# Shaping a nanobody against adenosylcobinamide kinase

The target was an actinomycete adenosylcobinamide kinase, an enzyme of cobalamin biosynthesis. Its site was a largely helical surface with adjoining loops and a short stretch of strand, where hydrophobic side chains lay among many acidic ones.

Target sequence: MKVLVTGGVRSGKSMHAEALLAPYDEVTYVAPGPVRDDADWAARVAAHQARRPVSWTTLETGDLVHALRRPGPVLVDCLGTWLTRFVDDAAMWDARVEDVGAYVEEEVDAAVRSMGDDVVLVTNEVGFGVVPEHRSGRVFRDLLGTVNQRFAAACDEVHLVVAGRVLKL

Starting nanobody: QWQLVESGGGLVQAGGSLRLSCTASGFTFSEHSMGWYRQTAGNEREWVAFIIPSGFTLYADSVKGRFTISRDNAKNTVYLQMNSLKPEDTAVYYCAAIDLANSLTSWGQGTPVTVSS

Modelled complex:
């Protein structure tokens, strides 16, 4: 079963996504976001790792295509941090949104084709916030909206998590 | 250690053509996206052209229809064919390789291109 889990910051979406895969002994947990070297980051990473079963494998990578080709269940947390890293690595924040969009869509299409039977993808909901004033924030919101729609179309279910409560869409 | 070496830059008259080459080593070339960027004095490096492993290509609006990116995986080389050059194309051109797994971008040392009017 393929599930997209969306919601706001601190909505409980990561815990819900982990619970969906809790019956499996072995899960590949994919952390695709940027790695930072500070104490607050290290503490958050350690807390997330302590919450997961010791039998799960953590894979820190921005290469979603290779990560999703791994055998067995995969949990990606999260698509928002993946998108930031993906565009940063190509230095495309100042490109036209249509051009960076085409680059992102090609990678998302390849990632969708690489998904196995049991996949949970965590993302952020972008439709409920204030419109960003900075251009890169507006570009990010538009791109993540497209990423979320492309992955959702490939998933069996979409779950919205609000204040720890789950709405199946 | 990833290495990228550009060549093919130089001085050319407006309306002329140049072909840039970038030879890669230290990684599996065919599995990585490659790009060309350029930088003028006092400005940030700007994206010019991009090619992903599948062969899909992208171009900045300022070069569409004039520039063509291509790759030869057997030679570990990416090319930029630059036609109908304008003085505005004058810059140092950089080859880049994207390492998605490690969130790193490897850069060449750059090859200068000067387009005289």
């Amino acid at each position: 079963m393929k599930v997209l889990v969306t919601g706001g910051v601190r909505s409980g979406k990561s815990m819900h996504a982990e619970a969906l895969l809790a019956p499996y002994d072995e899960v590949t947990y994919v952390a695709p976001g940027p790695v930072r070297d500070d104490a607050d980051w290290a503490a958050r990473v350690a807390a997330h790792q302590a919450r997961r079963p010791v039998s799960w494998t953590t894979l820190e990578t921005g290469d979603l295509v290779h990560a999703l080709r791994r055998p067995g269940p995969v949990l990606v947390d999260c698509l928002g941090t993946w998108l930031t890293r993906f565009v940063d690595d190509a230095a495309m924040w100042d490109a036209r949104v249509e051009d960076v969009g085409a680059y992102v869509e090609e990678e998302v299409d390849a990632a969708v084709r690489s998904m196995g039977d049991d996949v949970v993808l965590v993302t952020n909901e972008v439709g409920f916030g204030v419109v960003p004033e900075h251009r890169s924030g507006r570009v990010f919101r538009d791109l993540l909206g497209t990423v979320n729609q492309r992955f959702a179309a490939a998933c069996d279910e979409v779950h919205l998590v609000v204040a720890g409560r789950v709405l199946k869409l | 250690q990833w290495q990228l070496v550009e060549s093919g830059g130089g001085l050319v008259q407006a309306g002329g053509s140049l072909r840039l080459s970038c030879t890669a080593s230290g990684f599996t070339f065919s599995e990585h996206s490659m790009g060309w960027y350029r930088q003028t004095a006092g400005n940030e490096r700007e994206w010019v052209a991009f090619i992903i492993p599948s062969g899909f290509t992208l171009y900045a609006d300022s070069v569409k229809g004039r520039f063509t990116i291509s790759r030869d995986n057997a030679k570990n080389t990416v090319y930029l064919q630059m036609n109908s050059l304008k003085p505005e194309d004058t810059a140092v051109y950089y080859c880049a390789a994207i390492d998605l797994a490690n969130s790193l971008t490897s850069w060449g040392q750059g090859t200068p291109v000067t387009v005289s009017s």

All structures and binding effects described here were computed, not measured. Numbering runs sequentially along each chain and follows no antibody scheme.

At the start, the nanobody's CDR2 and nearby framework covered target Ala90, Met92 and Tyr103, while CDR3 hydrogen-bonded to target Gly62, Arg85 and Asp89. Each round was compared with the parent sequence, meaning the best design up to that point.

## Round 1: L58Y

L58Y, in CDR2, ranked lower than the parent sequence. The leucine had rested against target Tyr103, and with tyrosine the complex could not be modelled reliably. The larger ring may have been hard to accommodate.

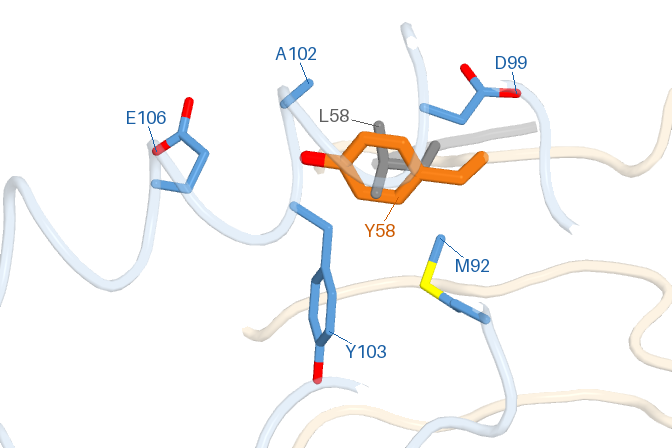
L58Y, with the old side chain in gray, the new in orange, and target Met92, Asp99, Ala102, Tyr103 and Glu106 in blue. Only one of the repeated predictions is pictured each time, with dashes for its possible hydrogen bonds; the discussion ignores those that don't recur across predictions.

## Round 2: A101S and L104R

Together, the CDR3 replacements A101S and L104R ranked higher and were carried forward. Binder Ser101 kept alanine's backbone hydrogen bond to target Arg85, and binder Arg104, like the leucine, only grazed target Asp89. These contacts did not explain the gain, and neither replacement could be credited alone.

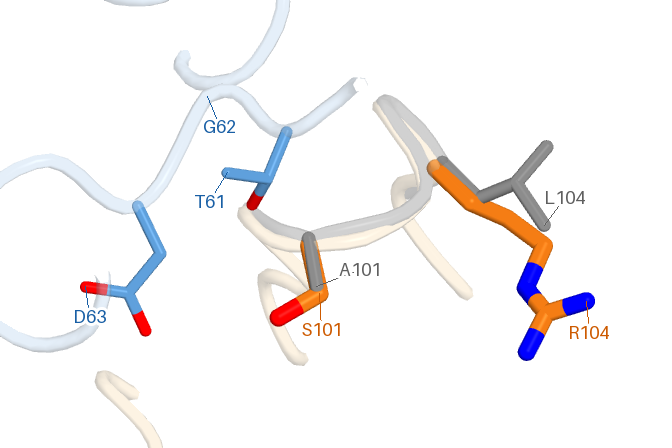
A101S and L104R, shown with target Thr61, Gly62 and Asp63.

## Round 3: L58R

With L58R, the design ranked far lower. Leucine's contact with target Tyr103 gave way to an uncertain binding mode. Although acidic residues lay nearby, a long, charged side chain seemed a poor substitute for compact hydrophobic packing.

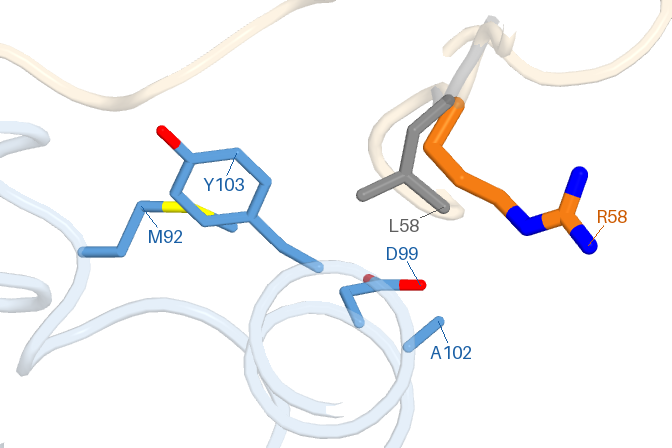
L58R superposed on the earlier design's pose, near target Met92, Asp99, Ala102 and Tyr103.

## Round 4: L58Y and L100V

Combining L58Y with L100V also ranked far lower, and no dependable complex emerged. In CDR3, Leu100 had lain against target Asp63 and Phe86, with a main-chain hydrogen bond to target Gly62. Shorter, beta-branched valine might have disturbed this, but its effect was entangled with that of the already unfavorable L58Y.

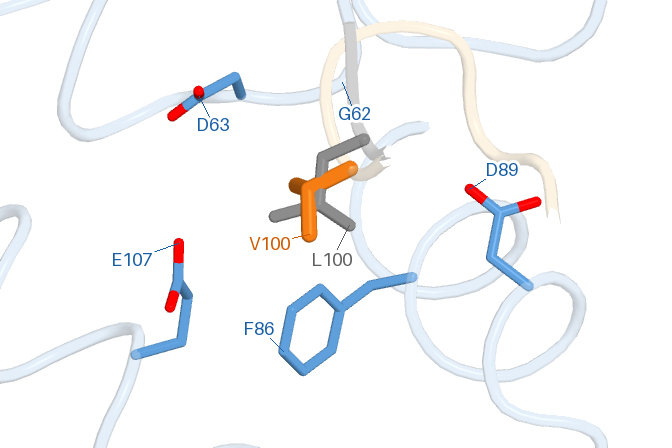
L100V superposed on the earlier design's pose, near target Gly62, Asp63 and Phe86.

## Round 5: S103R

S103R ranked lower. This CDR3 serine had hydrogen-bonded to both Arg85 and Asp89 of the target. With arginine, the nanobody adopted a different pose, and the new side chain merely brushed target Met92. It was probably too long for the serine's polar niche.

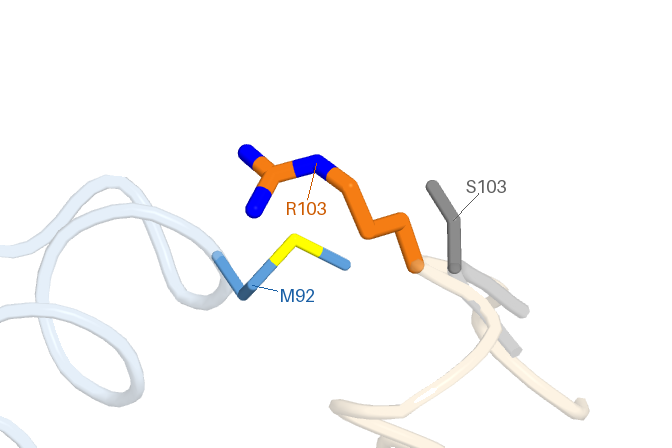
S103R beside target Met92, with the old binder superposed on the new pose.

## Round 6: S103D

At the same position, S103D ranked far lower, leaving the nanobody without a trustworthy placement. Aspartate could in principle pair with target Arg85, but it cannot donate a hydrogen bond as serine does, and target Asp89 may have repelled it.

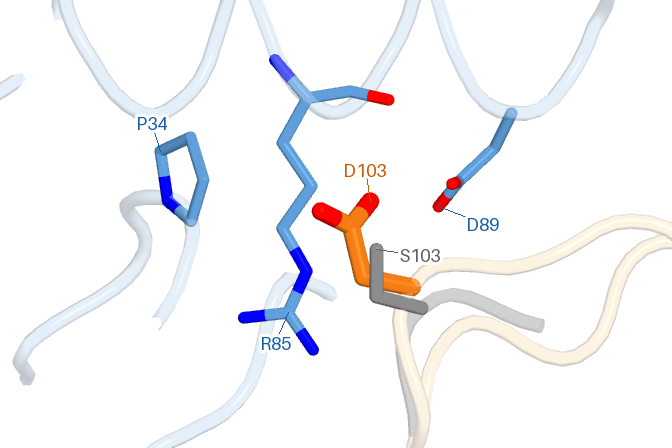
S103D superposed on the earlier design's pose, with target Pro34, Arg85 and Asp89.

## Round 7: I98R

The CDR3 replacement I98R ranked far below the parent sequence. Isoleucine had leaned against target Asp89, so a salt bridge was conceivable, yet the prediction settled on no credible arrangement. Fit apparently mattered more here than complementary charge.

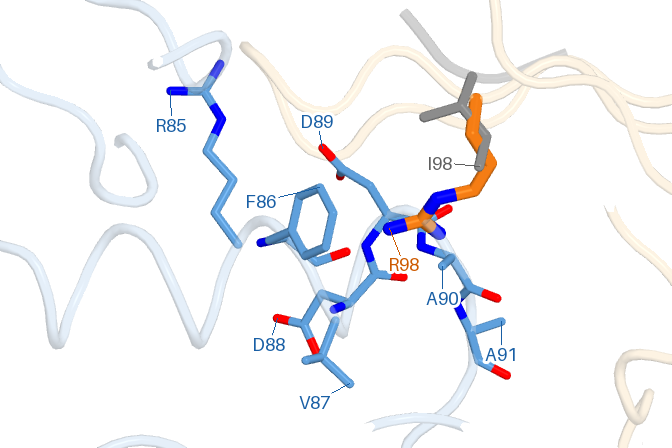
I98R superposed on the earlier design's pose, alongside target Arg85 through Ala91.

## Round 8: S33R and T105K

S33R with T105K ranked about level with the parent sequence and was not kept. In CDR1, Ser33 had scarcely reached target Tyr103, whereas arginine formed a salt bridge with target Glu107. In CDR3, Lys105 preserved threonine's hydrogen bond to the backbone of target Asp89.

Elsewhere, binder Phe56 and Leu58 gained packing, binder Trp47 and Ile52 lost some, and binder Tyr37 lost its hydrogen bond to the backbone of target Ala90. The gains and losses may have cancelled.

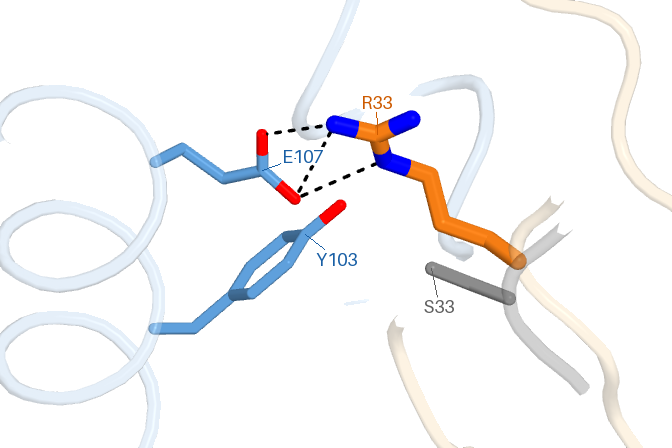
S33R with target Tyr103 and Glu107.

## Round 9: L100V and S101D

The pair L100V and S101D ranked far lower. The original residues had tied the CDR3 backbone to target Gly62 and Arg85, but the variant could not be placed with confidence. Poorer packing by valine, a new carboxylate near target Asp63, or both could have been responsible.

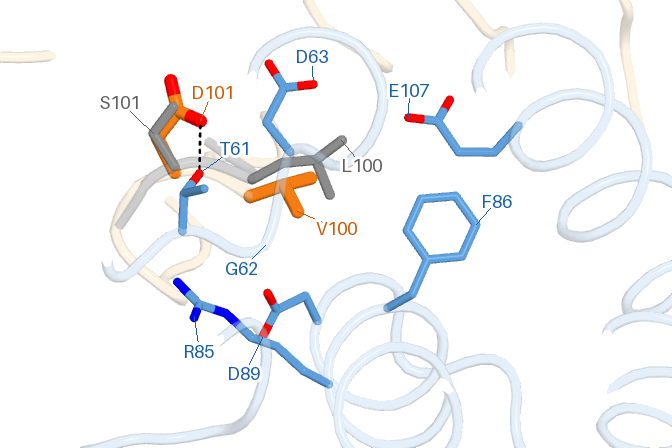
L100V and S101D superposed on the earlier design's pose, near target Gly62, Asp63, Arg85 and Phe86.

## Round 10: S103G

S103G ranked far lower and yielded no reliable complex. Glycine removed the hydroxyl from a residue that had bonded to target Arg85 and Asp89, and may also have loosened the loop. Taken with the arginine and aspartate results, this suggested that the position needed both small size and hydrogen bonding.

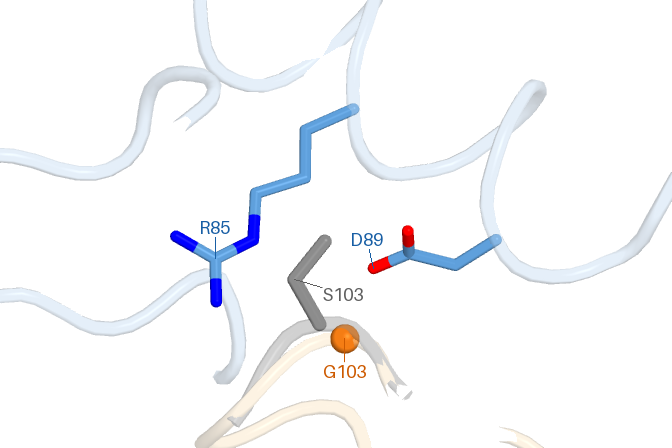
S103G superposed on the earlier design's pose, beside target Arg85 and Asp89.

## Round 11: L100Y

L100Y ranked lower. Tyrosine retained the backbone bond to target Gly62 and the contact with Phe86, while trading target Asp63 for Asp89. It also hydrogen-bonded to target Tyr103 and, through its backbone, to target Arg85. The added contacts did not account for the drop, though fitting the larger ring may have carried a cost.

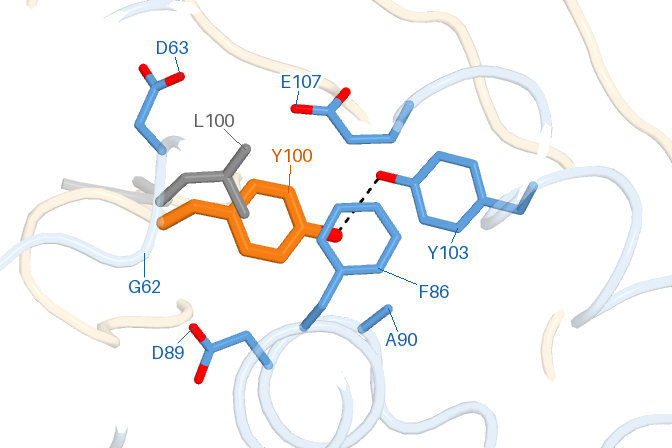
L100Y among target Gly62, Asp63, Phe86, Asp89 and Tyr103.

## Round 12: L100Y and S101Y

With both L100Y and S101Y, the design ranked far lower. Its geometry was too uncertain to show whether the backbone bonds to target Gly62 and Arg85 survived. Since L100Y alone had been less damaging in the same parent sequence, the second tyrosine appeared to add to the harm, perhaps by crowding the loop.

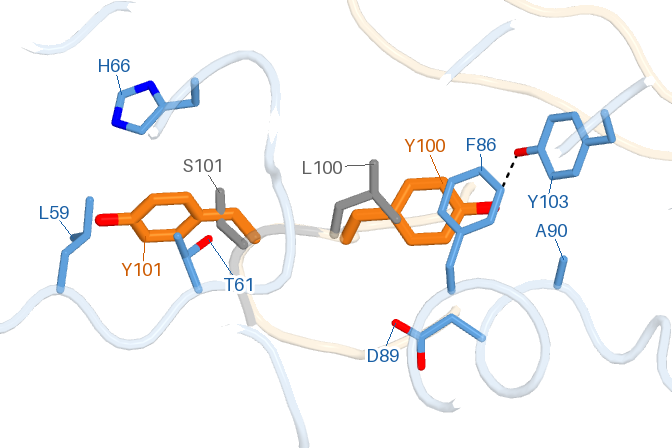
L100Y and S101Y with target Thr61, His66, Phe86, Asp89 and Tyr103.

## Round 13: L58W

L58W ranked far lower, with no convincing arrangement to replace leucine's contact with target Tyr103. Tyrosine, arginine and tryptophan differ chemically but are all larger than leucine, which made limited room the simplest inference.

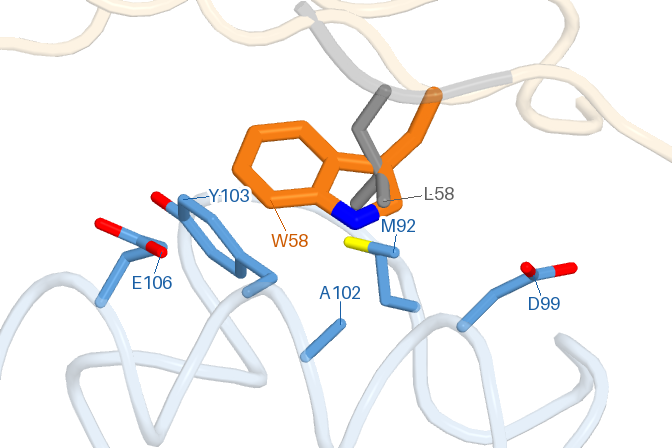
L58W with target Met92, Asp99, Ala102, Tyr103 and Glu106.

## Round 14: S33N

S33N ranked far higher and entered the parent sequence. Where serine had made only glancing contact, asparagine hydrogen-bonded to target Tyr103, and binder Leu58 gained a contact with target Asp99. The longer amide probably supplied the reach to secure a tyrosine already held by CDR2.

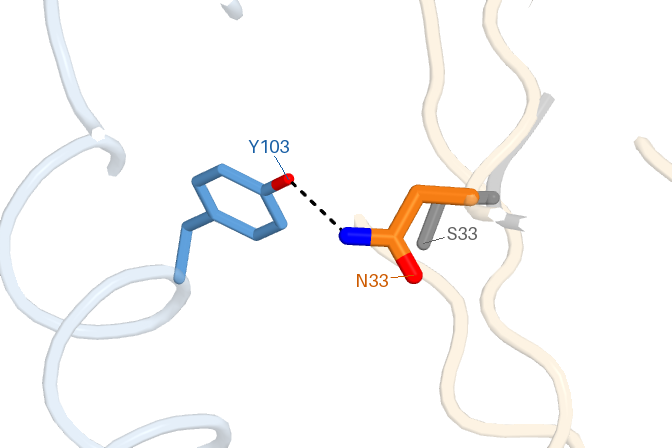
S33N beside target Tyr103.

## Round 15: F56R

In CDR2, F56R ranked far below the new parent sequence. Arginine kept phenylalanine's contact with target Glu106 and added a salt bridge to it. However, binder Leu58 no longer lay against target Asp99, nor binder Ile98 against target Asp89. The ion pair apparently could not make up for losing the ring and that packing.

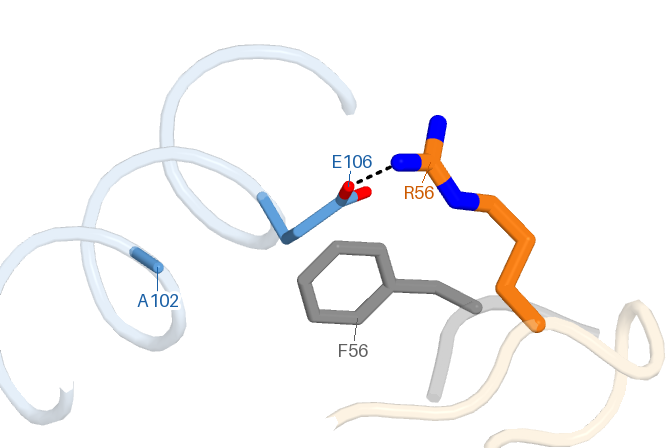
F56R with target Ala102 and Glu106.

## Round 16: L100Y

Repeated with binder Asn33 present, L100Y again ranked lower. This time tyrosine preserved leucine's contacts with target Gly62, Asp63 and Phe86, while adding packing against target Asp89 and hydrogen bonds to target Arg85 and Tyr103. The contacts once more left the preference for leucine unexplained.

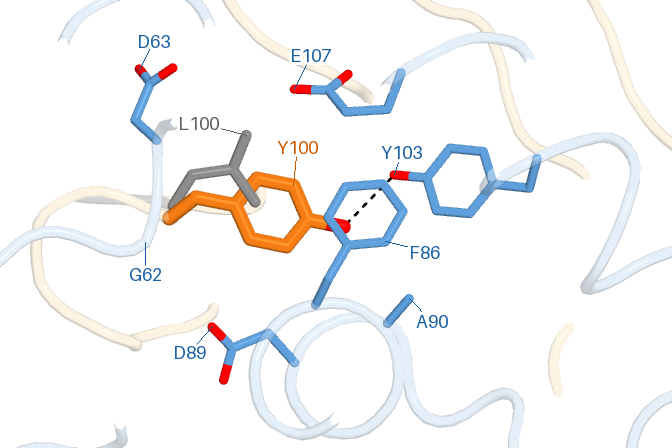
L100Y with target Gly62, Asp63, Phe86, Asp89 and Tyr103.

## Round 17: L100R

L100R ranked far lower, and the model found no dependable binding mode. Leucine had touched both Asp63 and Phe86 of the target. Arginine might have suited the carboxylate, but its length and charge probably fitted poorly into the space beside the ring.

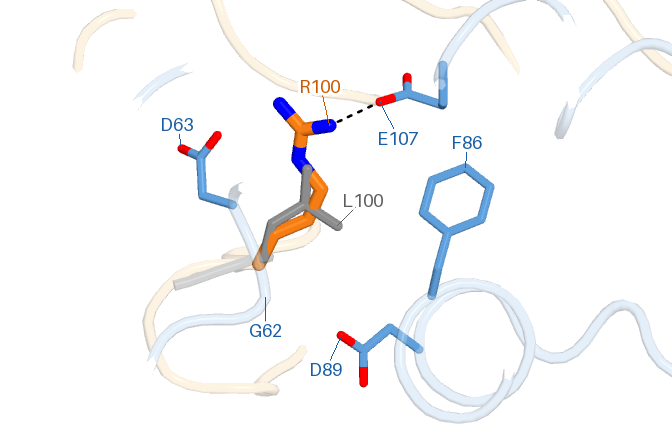
L100R superposed on the earlier design's pose, near target Asp63, Phe86, Asp89 and Glu107.

## Round 18: F56W

F56W ranked higher and was kept. Phenylalanine had rested on target Glu106, whereas tryptophan spread across target Ala102 and Tyr103 as well. Set against F56R, this suggested that the helix face favored a broad aromatic surface over an opposite charge.

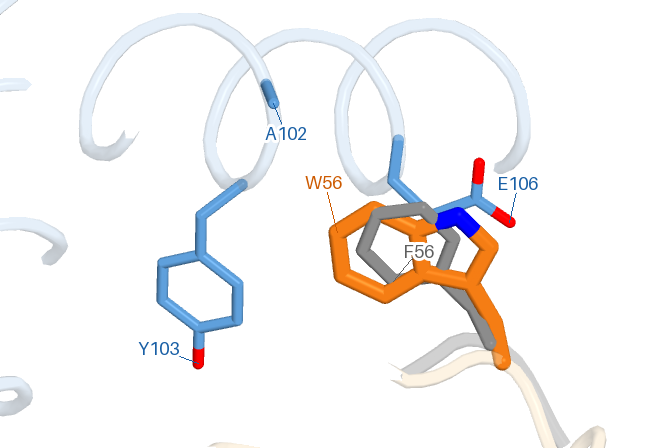
F56W with target Ala102, Tyr103 and Glu106.

## The design with S33N, F56W, A101S and L104R

The best design carried S33N, F56W, A101S and L104R. It ranked far higher than the starting nanobody, and its interface was predicted with confidence.

Final sequence: QWQLVESGGGLVQAGGSLRLSCTASGFTFSEHNMGWYRQTAGNEREWVAFIIPSGWTLYADSVKGRFTISRDNAKNTVYLQMNSLKPEDTAVYYCAAIDLSNSRTSWGQGTPVTVSS

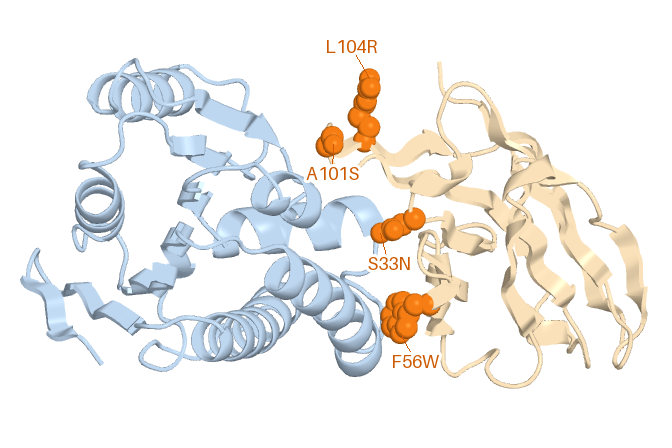
The final complex, with the target in pale blue, the binder in pale orange and side chains that differ from the start as orange spheres.

## What this target wanted from a binder

The predictions favored surrounding target Tyr103 with hydrophobic side chains and a well-placed polar partner. On the binder, that meant a hydrogen-bonding Asn33, a broad aromatic Trp56 and a compact Leu58. Binder Tyr37, Trp47 and Phe50 covered the patch around target Ala90 and Met92, and binder Asp61 paired with target Arg96, although these positions were never varied.

In CDR3, the models preferred aliphatic Ile98 and Leu100, and the small hydroxyl-bearing Ser103 between target Arg85 and Asp89. Backbone hydrogen bonds from binder positions 100 and 101 also held the loop against the target. Binder Ser101 and Arg104 were supported only as a pair.

The predictions argued against larger side chains at binder positions 58 and 100, and against each replacement tried at binder Ser103. Despite the site's acidity, they also disfavored arginine at binder positions 56, 58, 98, 100 and 103. An extra salt bridge or hydrogen bond was no guarantee of better predicted binding, and the favored designs largely preserved the packing already in place.